Side-chain changes in a minibinder against a PaaI family thioesterase

The binder covers a patch of strands and adjoining loops on a PaaI family thioesterase from Roseobacteraceae, a surface where nonpolar side chains lie among acidic ones. All structures and effects on binding described here are computed estimates, not laboratory measurements.

Target sequence: MTPFEFAQTVFDAQPFTRDLGAELLEASADGVVVALDLAPRHLQQHGIVHGGVLSAMADIALAFAGGLAMGSDAVTSEFKINYIRPVTGAGLLVRAEALGVTKRQAVVQARVFAGEALCCVAQGTIIRV

Starting binder, a helical protein of 94 residues: QESEAQARFRRAVQRLIRRRANPEEAARAQAFLRSDNSAPYIDLASKFALKLLELKEKGEGNSPEAKEALRAIRRILKFAFGFDDEDFERAWRD

Folding the sequences together gives this model.
């Protein structure tokens, strides 16, 4: 079973992630890519993507990248996100990779892209369970 | 450093951009494609494009796996460049 196949199994088992509509495009110990086709349910009252959607996508990508880098089931301990610019358009692409890994934790970074722009950067601590 | 597959895919995207009906959109898309900011999209989409090419070479160009790779490429290009169905239909006519 490849790292991608294993990650896909875990990804598909998450009710929150399925309901959000996120899809896993790439997964290995080197990082993950998660995509979200944007729909009206993702928008806030002014028609841009809700910050909660952006943070959820970042969290998902951080957690999977950290878990794959450690080779362990994992949860997010904490992360910070910077919302650099508003998000509109057809979809989001989130790329995450571990910056430093120990047996018990990974420090992971995620970048959210939409259209021509980097829209969010996040960094967090993913811990082994 | 850009791989051979990435370079080939970038040239294919340049051809798609030249087929766009709106010249201002085409110019903007070319500028973006030349910038470092397109790399996350090009890196990912070129991997699917290589997979699609390999499947076609094995006679599996209509397989479920090939269709998934093509959908991923079109989706990534839509996210990055705003290509619509008409843009892709023009490419298919070639």
């Amino acid at each position: 079973m490849t790292p991608f196949e294993f990650a896909q199994t875990v990804f598909d088992a998450q009710p929150f992630t399925r309901d959000l509509g996120a899809e896993l495009l790439e997964a290995s110990a080197d990082g993950v890519v998660v995509a979200l086709d944007l729909a009206p349910r993702h928008l806030q009252q002014h028609g841009i993507v809700h910050g909660g959607v952006l943070s959820a996508m970042a969290d998902i990508a951080l957690a999977f990248a950290g878990g794959l880098a450690m080779g362990s089931d994992a949860v997010t301990s904490e992360f910070k996100i910077n919302y650099i610019r508003p998000v509109t358009g057809a979809g989001l692409l989130v790329r995450a990779e571990a910056l430093g890994v120990t047996k018990r934790q990974a420090v992971v970074q995620a970048r959210v892209f939409a259209g021509e722009a980097l829209c969010c950067v996040a960094q967090g601590t993913i811990i082994r369970v | 450093q850009e791989s051979e597959a990435q370079a080939r895919f970038r040239r294919a995207v340049q051809r798609l951009i030249r087929r766009r009906a709106n010249p201002e959109e085409a110019a903007r898309a070319q500028a973006f494609l030349r910038s470092d900011n397109s790399a996350p999209y090009i890196d990912l989409a070129s991997k699917f494009a290589l997979k699609l090419l390999e499947l076609k070479e094995k006679g599996e160009g209509n397989s479920p796996e090939a269709k998934e790779a093509l959908r991923a490429i079109r989706r990534i290009l839509k996210f990055a460049f705003g290509f619509d169905d008409e843009d892709f239909e023009r490419a298919w006519r070639d």

Helices 3 and 4 of the binder make most of the initial contact, and helix 2 reaches a target loop at E116. All mutations are in the binder. Each mutant is built from and compared with the current lead, initially the starting design.

1. A72R/A80P alters helix 4, where A72 has no steady contact and A80 grazes target G115. Placed in the current lead, the pair shifts predicted binding very unfavorably. The mutant cannot be reliably positioned on the target. Arginine adds bulk and proline disrupts helices, so either could be responsible.

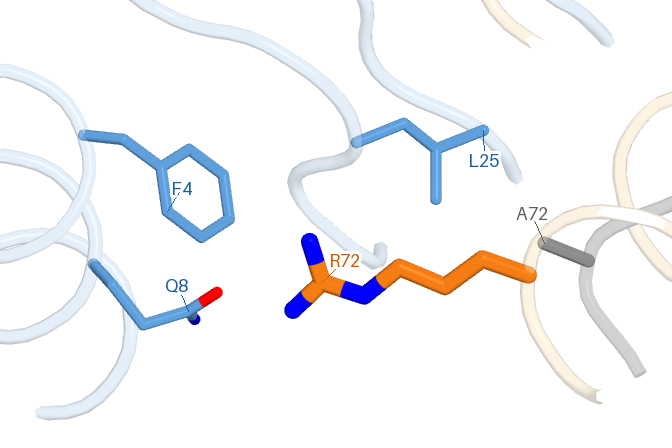
A72R near target F4, Q8 and L25, with the old side chain gray, the new one orange and target residues blue. Throughout, dashed lines are the polar contacts of just the one model drawn; the text follows the consensus of the predictions, so the two can differ.

2. D43W/F79Y changes D43 in helix 3, which brushes target R95, and F79 in helix 4, which lies against target L36, D37, A90, G91 and L92. These mutations greatly weaken predicted binding. No dependable complex emerges, and the cost of the bulky tryptophan cannot be separated from that of the added hydroxyl.

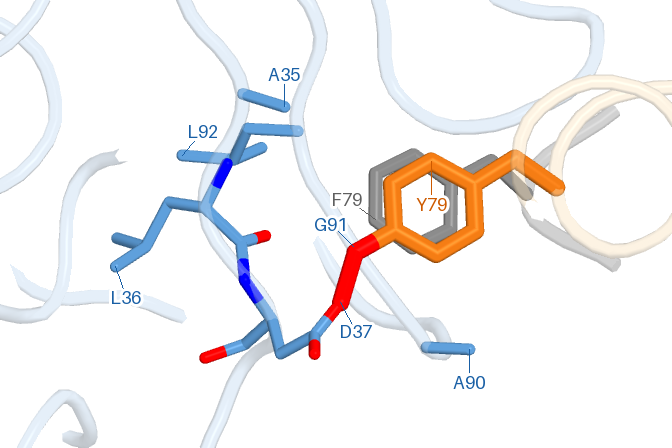
F79Y with target A35, L36, D37, A90, G91 and L92.

3. F32H/D43K replaces F32, which rests on target E116 from helix 2, and reverses the charge of D43 beside target R95. In modelled binding, this mutant falls far short of the current lead. Its placement is uncertain. Lysine might repel the target arginine, but the histidine may also contribute.

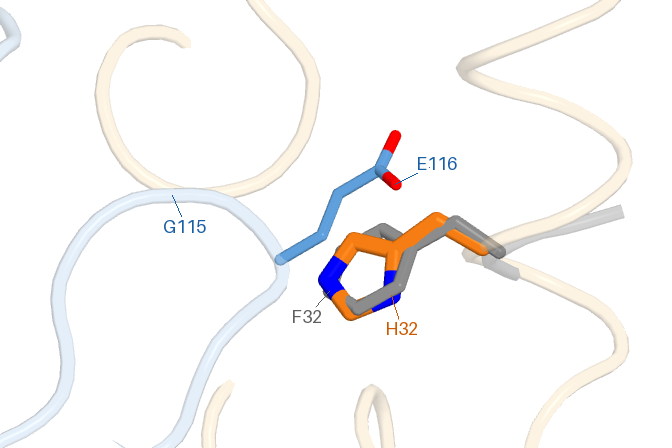
F32H beside target G115 and E116, overlaid on the earlier design's pose.

4. Y41E/K47M changes helix 3. Y41 lies against target L93, F113 and G115 and hydrogen-bonds to the G115 backbone, while K47 forms a salt bridge with target E26. The predicted effect on binding is strongly unfavorable, and the model settles on no clear arrangement. Putting a charge on a nonpolar patch and removing a salt bridge are both plausible causes.

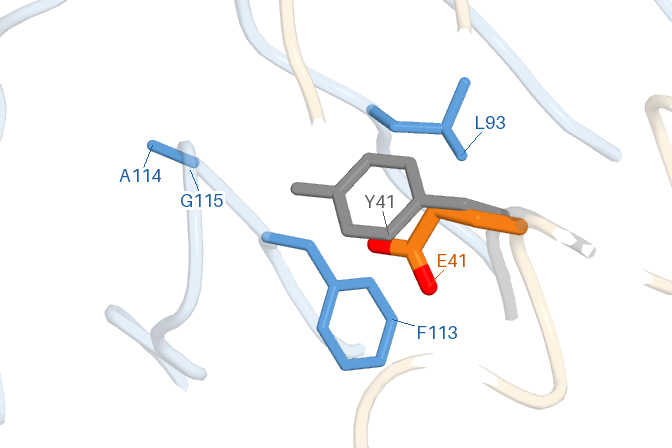
Y41E among target L93, F113, A114 and G115, overlaid on the earlier design's pose.

5. Q6G/K78R changes Q6 in helix 1, which makes no steady contact, and K78 in helix 4, which leans on target A90. Predicted engagement of the target improves, and this mutant becomes the current lead. R78 forms a salt bridge with target D37, although the backbone hydrogen bond from binder P40 to target R95 disappears. Arginine's longer reach is a plausible explanation, since G6 remains out of contact, but neither mutation is tested alone.

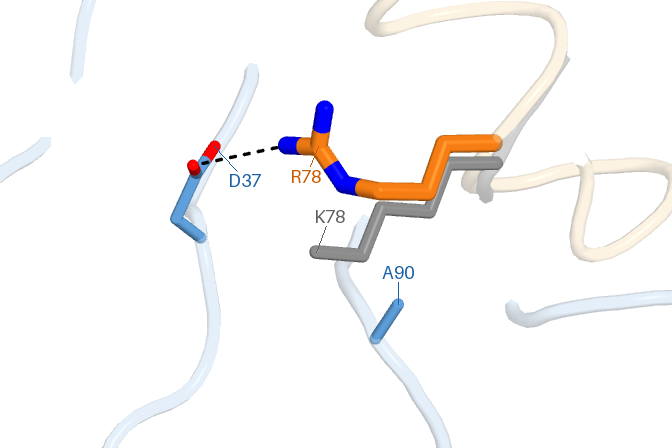
K78R with target D37 and A90.

6. Y41F/F79Y removes the hydroxyl that bonds Y41 to target G115 and adds one to F79, the ring lying across target L36, D37 and A90 to L92. The pair leaves predicted binding about where it was and is not kept. The binder shifts: F41 contacts target V33, L93 and F113, while Y79 hydrogen-bonds to target D37 and the backbones of A90 and G115. Binder P40, L44 and F48 lose nonpolar contacts, so gains and losses may cancel. Tyrosine at 79 can therefore be accommodated, at least alongside F41.

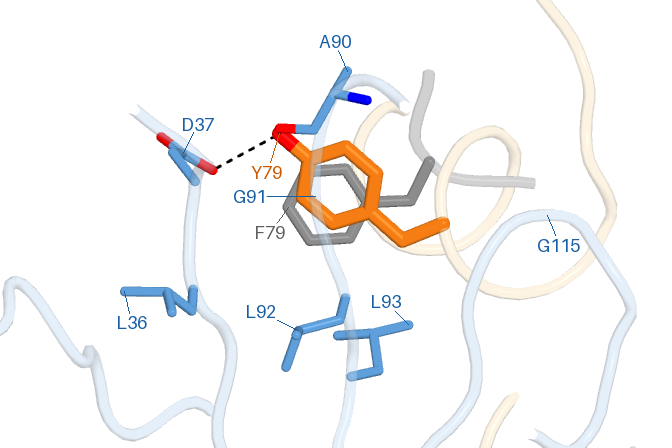
F79Y with target L36, D37, A90, G91, L92, L93 and G115.

7. F79L substitutes a smaller, branched side chain for the ring against target L36, D37 and A90 to L92. The mutation sharply weakens predicted binding. Of those partners, L79 retains only G91, though it gains a backbone hydrogen bond with target G115. Binder L44 and F48 also leave target L93 and L25, respectively. Leucine probably cannot cover the surface that a flat ring spans.

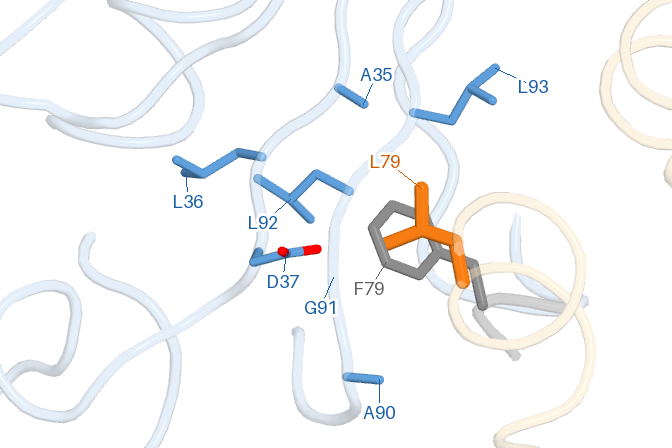
F79L with target A35, L36, D37 and A90 to L93.

8. R28A shortens a helix 2 arginine that, in the current lead, only skims target E116. The mutant underperforms the current lead in predicted binding. A28 also skims E116, so the contacts do not explain the loss. Longer-range attraction to the acidic target is one possibility.

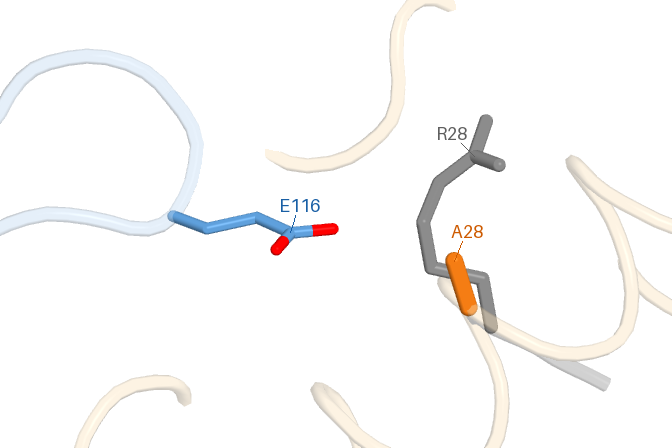
R28A near target E116.

9. A72R, now alone, enlarges the helix 4 alanine that has no steady target partner. Its computed effect on binding is strongly unfavorable. Yet R72 forms a salt bridge with target E23, touches target L25 and hydrogen-bonds to its backbone. Binder E68 now approaches the like-charged E23, and crowding or repulsion may outweigh the new bonds. A72R could thus account for the result of mutant 1, leaving the role of A80P unresolved.

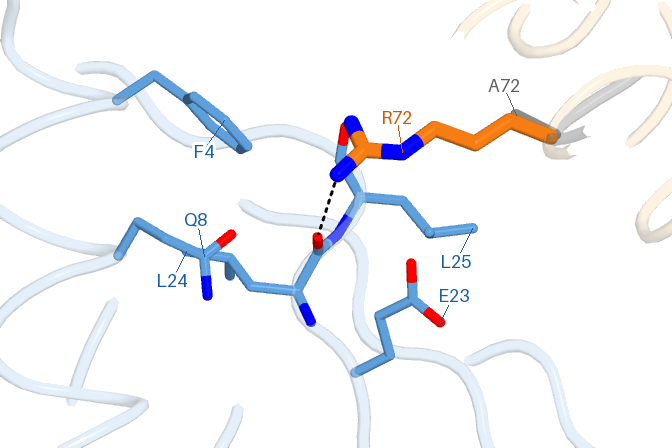
A72R with target F4, Q8, E23, L24 and L25.

10. F32Q/F79L removes the ring on target E116 and the ring beside target A90 to L92. Modelled engagement is greatly reduced, with no trustworthy placement of the binder. F79L is already costly alone, so little can be inferred about glutamine at 32.

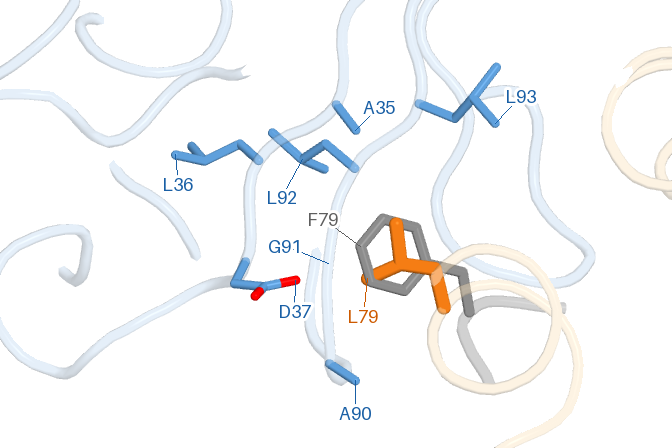
F79L against target A35, L36, D37 and A90 to L93.

11. F32W/F48Y enlarges F32, on target E116, and adds a hydroxyl to F48, which meets target L25 from helix 3. Together they shift predicted binding very unfavorably. The geometry of the complex is unresolved. Tryptophan may be too large, or the hydroxyl may be poorly suited to a leucine neighbor.

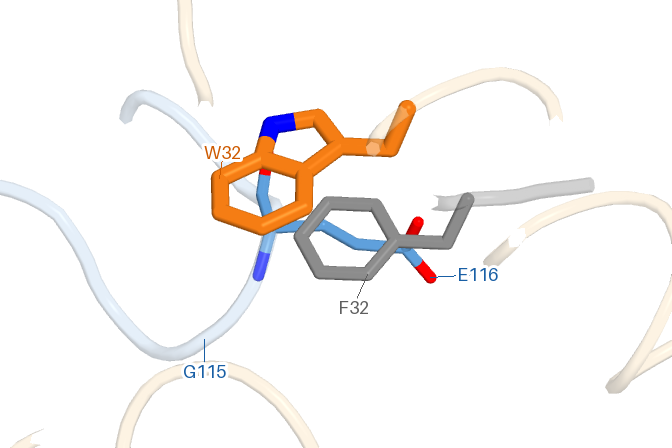
F32W near target G115 and E116.

12. F32H/N37I changes F32, which rests on target E116, and N37 in helix 3, which just reaches it. The pair leaves predicted binding essentially unchanged and is not retained. H32 keeps the E116 contact and hydrogen-bonds to the target G115 backbone, while I37 meets target E116 and A117. Histidine's tolerance here casts suspicion on D43K in mutant 3, although the accompanying mutations differ.

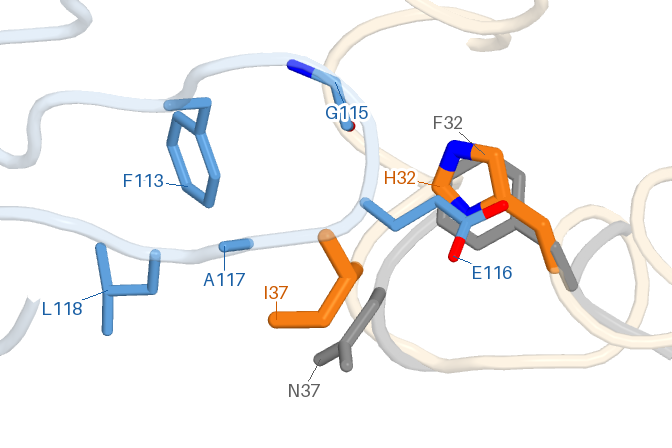
N37I and F32H with target F113, G115, E116, A117 and L118.

13. F79M puts a flexible chain in place of the ring on target L36, D37 and A90 to L92. Predicted binding falls well below that of the current lead, and no convincing complex forms. Taken with F79L, this suggests that hydrophobicity is insufficient and that the site favors an aromatic shape.

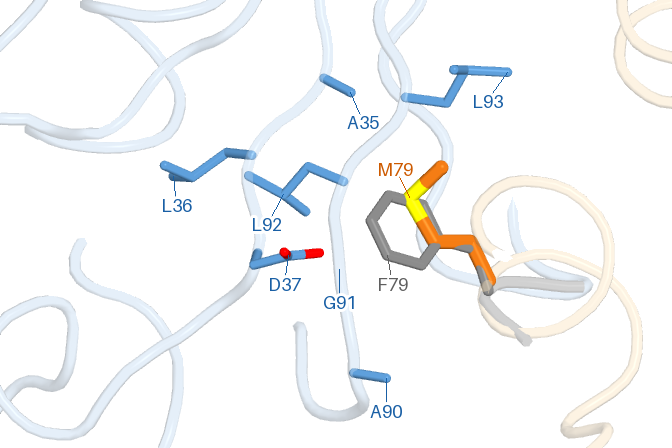
F79M with target A35, L36, D37 and A90 to L93.

14. R75N replaces the helix 4 arginine that forms salt bridges with target E23 and D37. The expected effect on binding is highly unfavorable. The model cannot locate the binder with any certainty. Asparagine is short and neutral, and presumably cannot link these carboxylates.

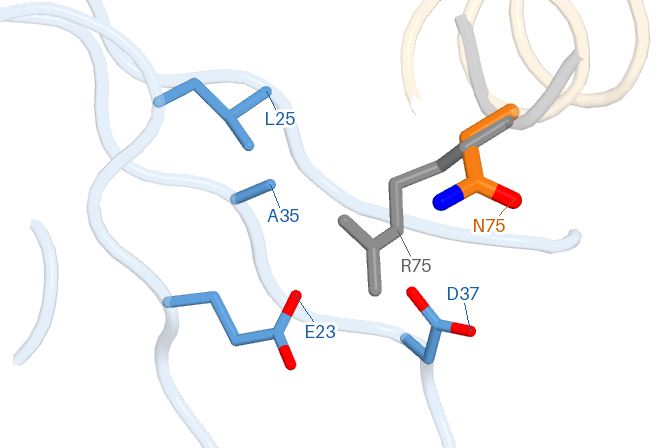
R75N near target E23, L25, A35 and D37, overlaid on the earlier design's pose.

15. R75K exchanges the same arginine, between target E23 and D37, for lysine. Predicted engagement improves, and the mutant becomes the current lead. K75 preserves the salt bridges, and binder L44 gains contact with target L25. The contrast with asparagine suggests a need for positive charge and reach, while lysine's slimmer tip may allow a closer fit than arginine's.

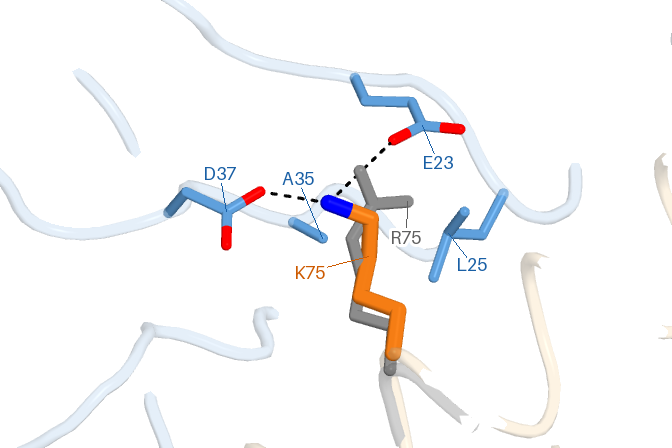
R75K with target E23, L25, A35 and D37.

16. A80V enlarges the helix 4 alanine that grazes target G115. In the current lead, it shifts predicted binding very unfavorably and is discarded. No reliable binding geometry remains. Valine's branched side chain may crowd the target loop or destabilize the binder helix.

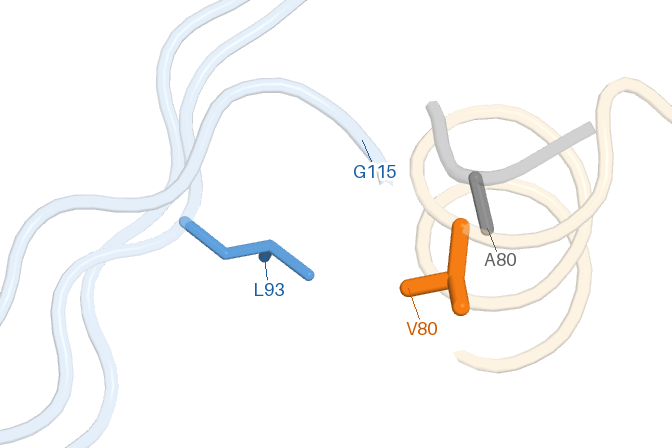
A80V near target L93 and G115.

The best design overall is mutant 15, which carries Q6G/R75K/K78R and is predicted to bind far better than the starting design.

Final sequence: QESEAGARFRRAVQRLIRRRANPEEAARAQAFLRSDNSAPYIDLASKFALKLLELKEKGEGNSPEAKEALRAIRKILRFAFGFDDEDFERAWRD

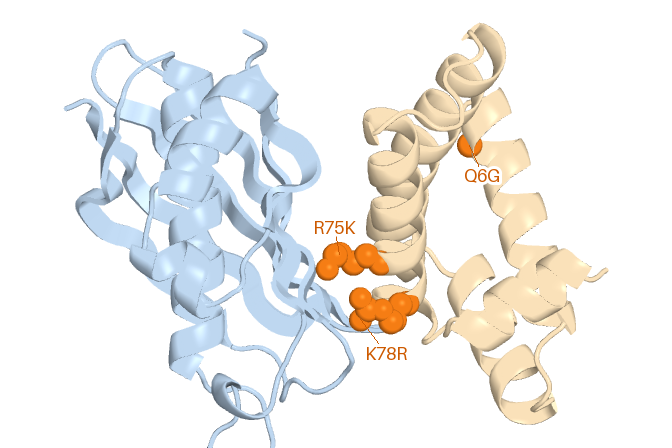
The final complex, with the target pale blue, the binder pale orange and side chains that differ from the start as orange spheres.

The predictions favor a binder that combines aromatic packing with positive charges facing the target's acidic strand residues. Binder position 79 calls for a ring across target L36, D37 and A90 to L92. Phenylalanine serves, and tyrosine is tolerated alongside Y41F. Position 75 favors a long cation between target E23 and D37, with lysine preferred to arginine. In the final model, binder R78 also pairs with target D37, R71 with E23 and K47 with E26.

Nonpolar contacts complete the interface. Binder P40 and Y41 cover target F113, Y41 and L44 cover L93, and L44, F48 and I76 meet L25, while binder F32 rests on target E116. None of these binder positions is mutated alone, so their individual requirements are less certain.

The predictions argue against leucine or methionine at binder position 79, a short neutral residue at 75 and trimming R28 to alanine. They also favor keeping alanine at 72 and 80, where the larger side chains tried fare poorly, even when one adds a salt bridge.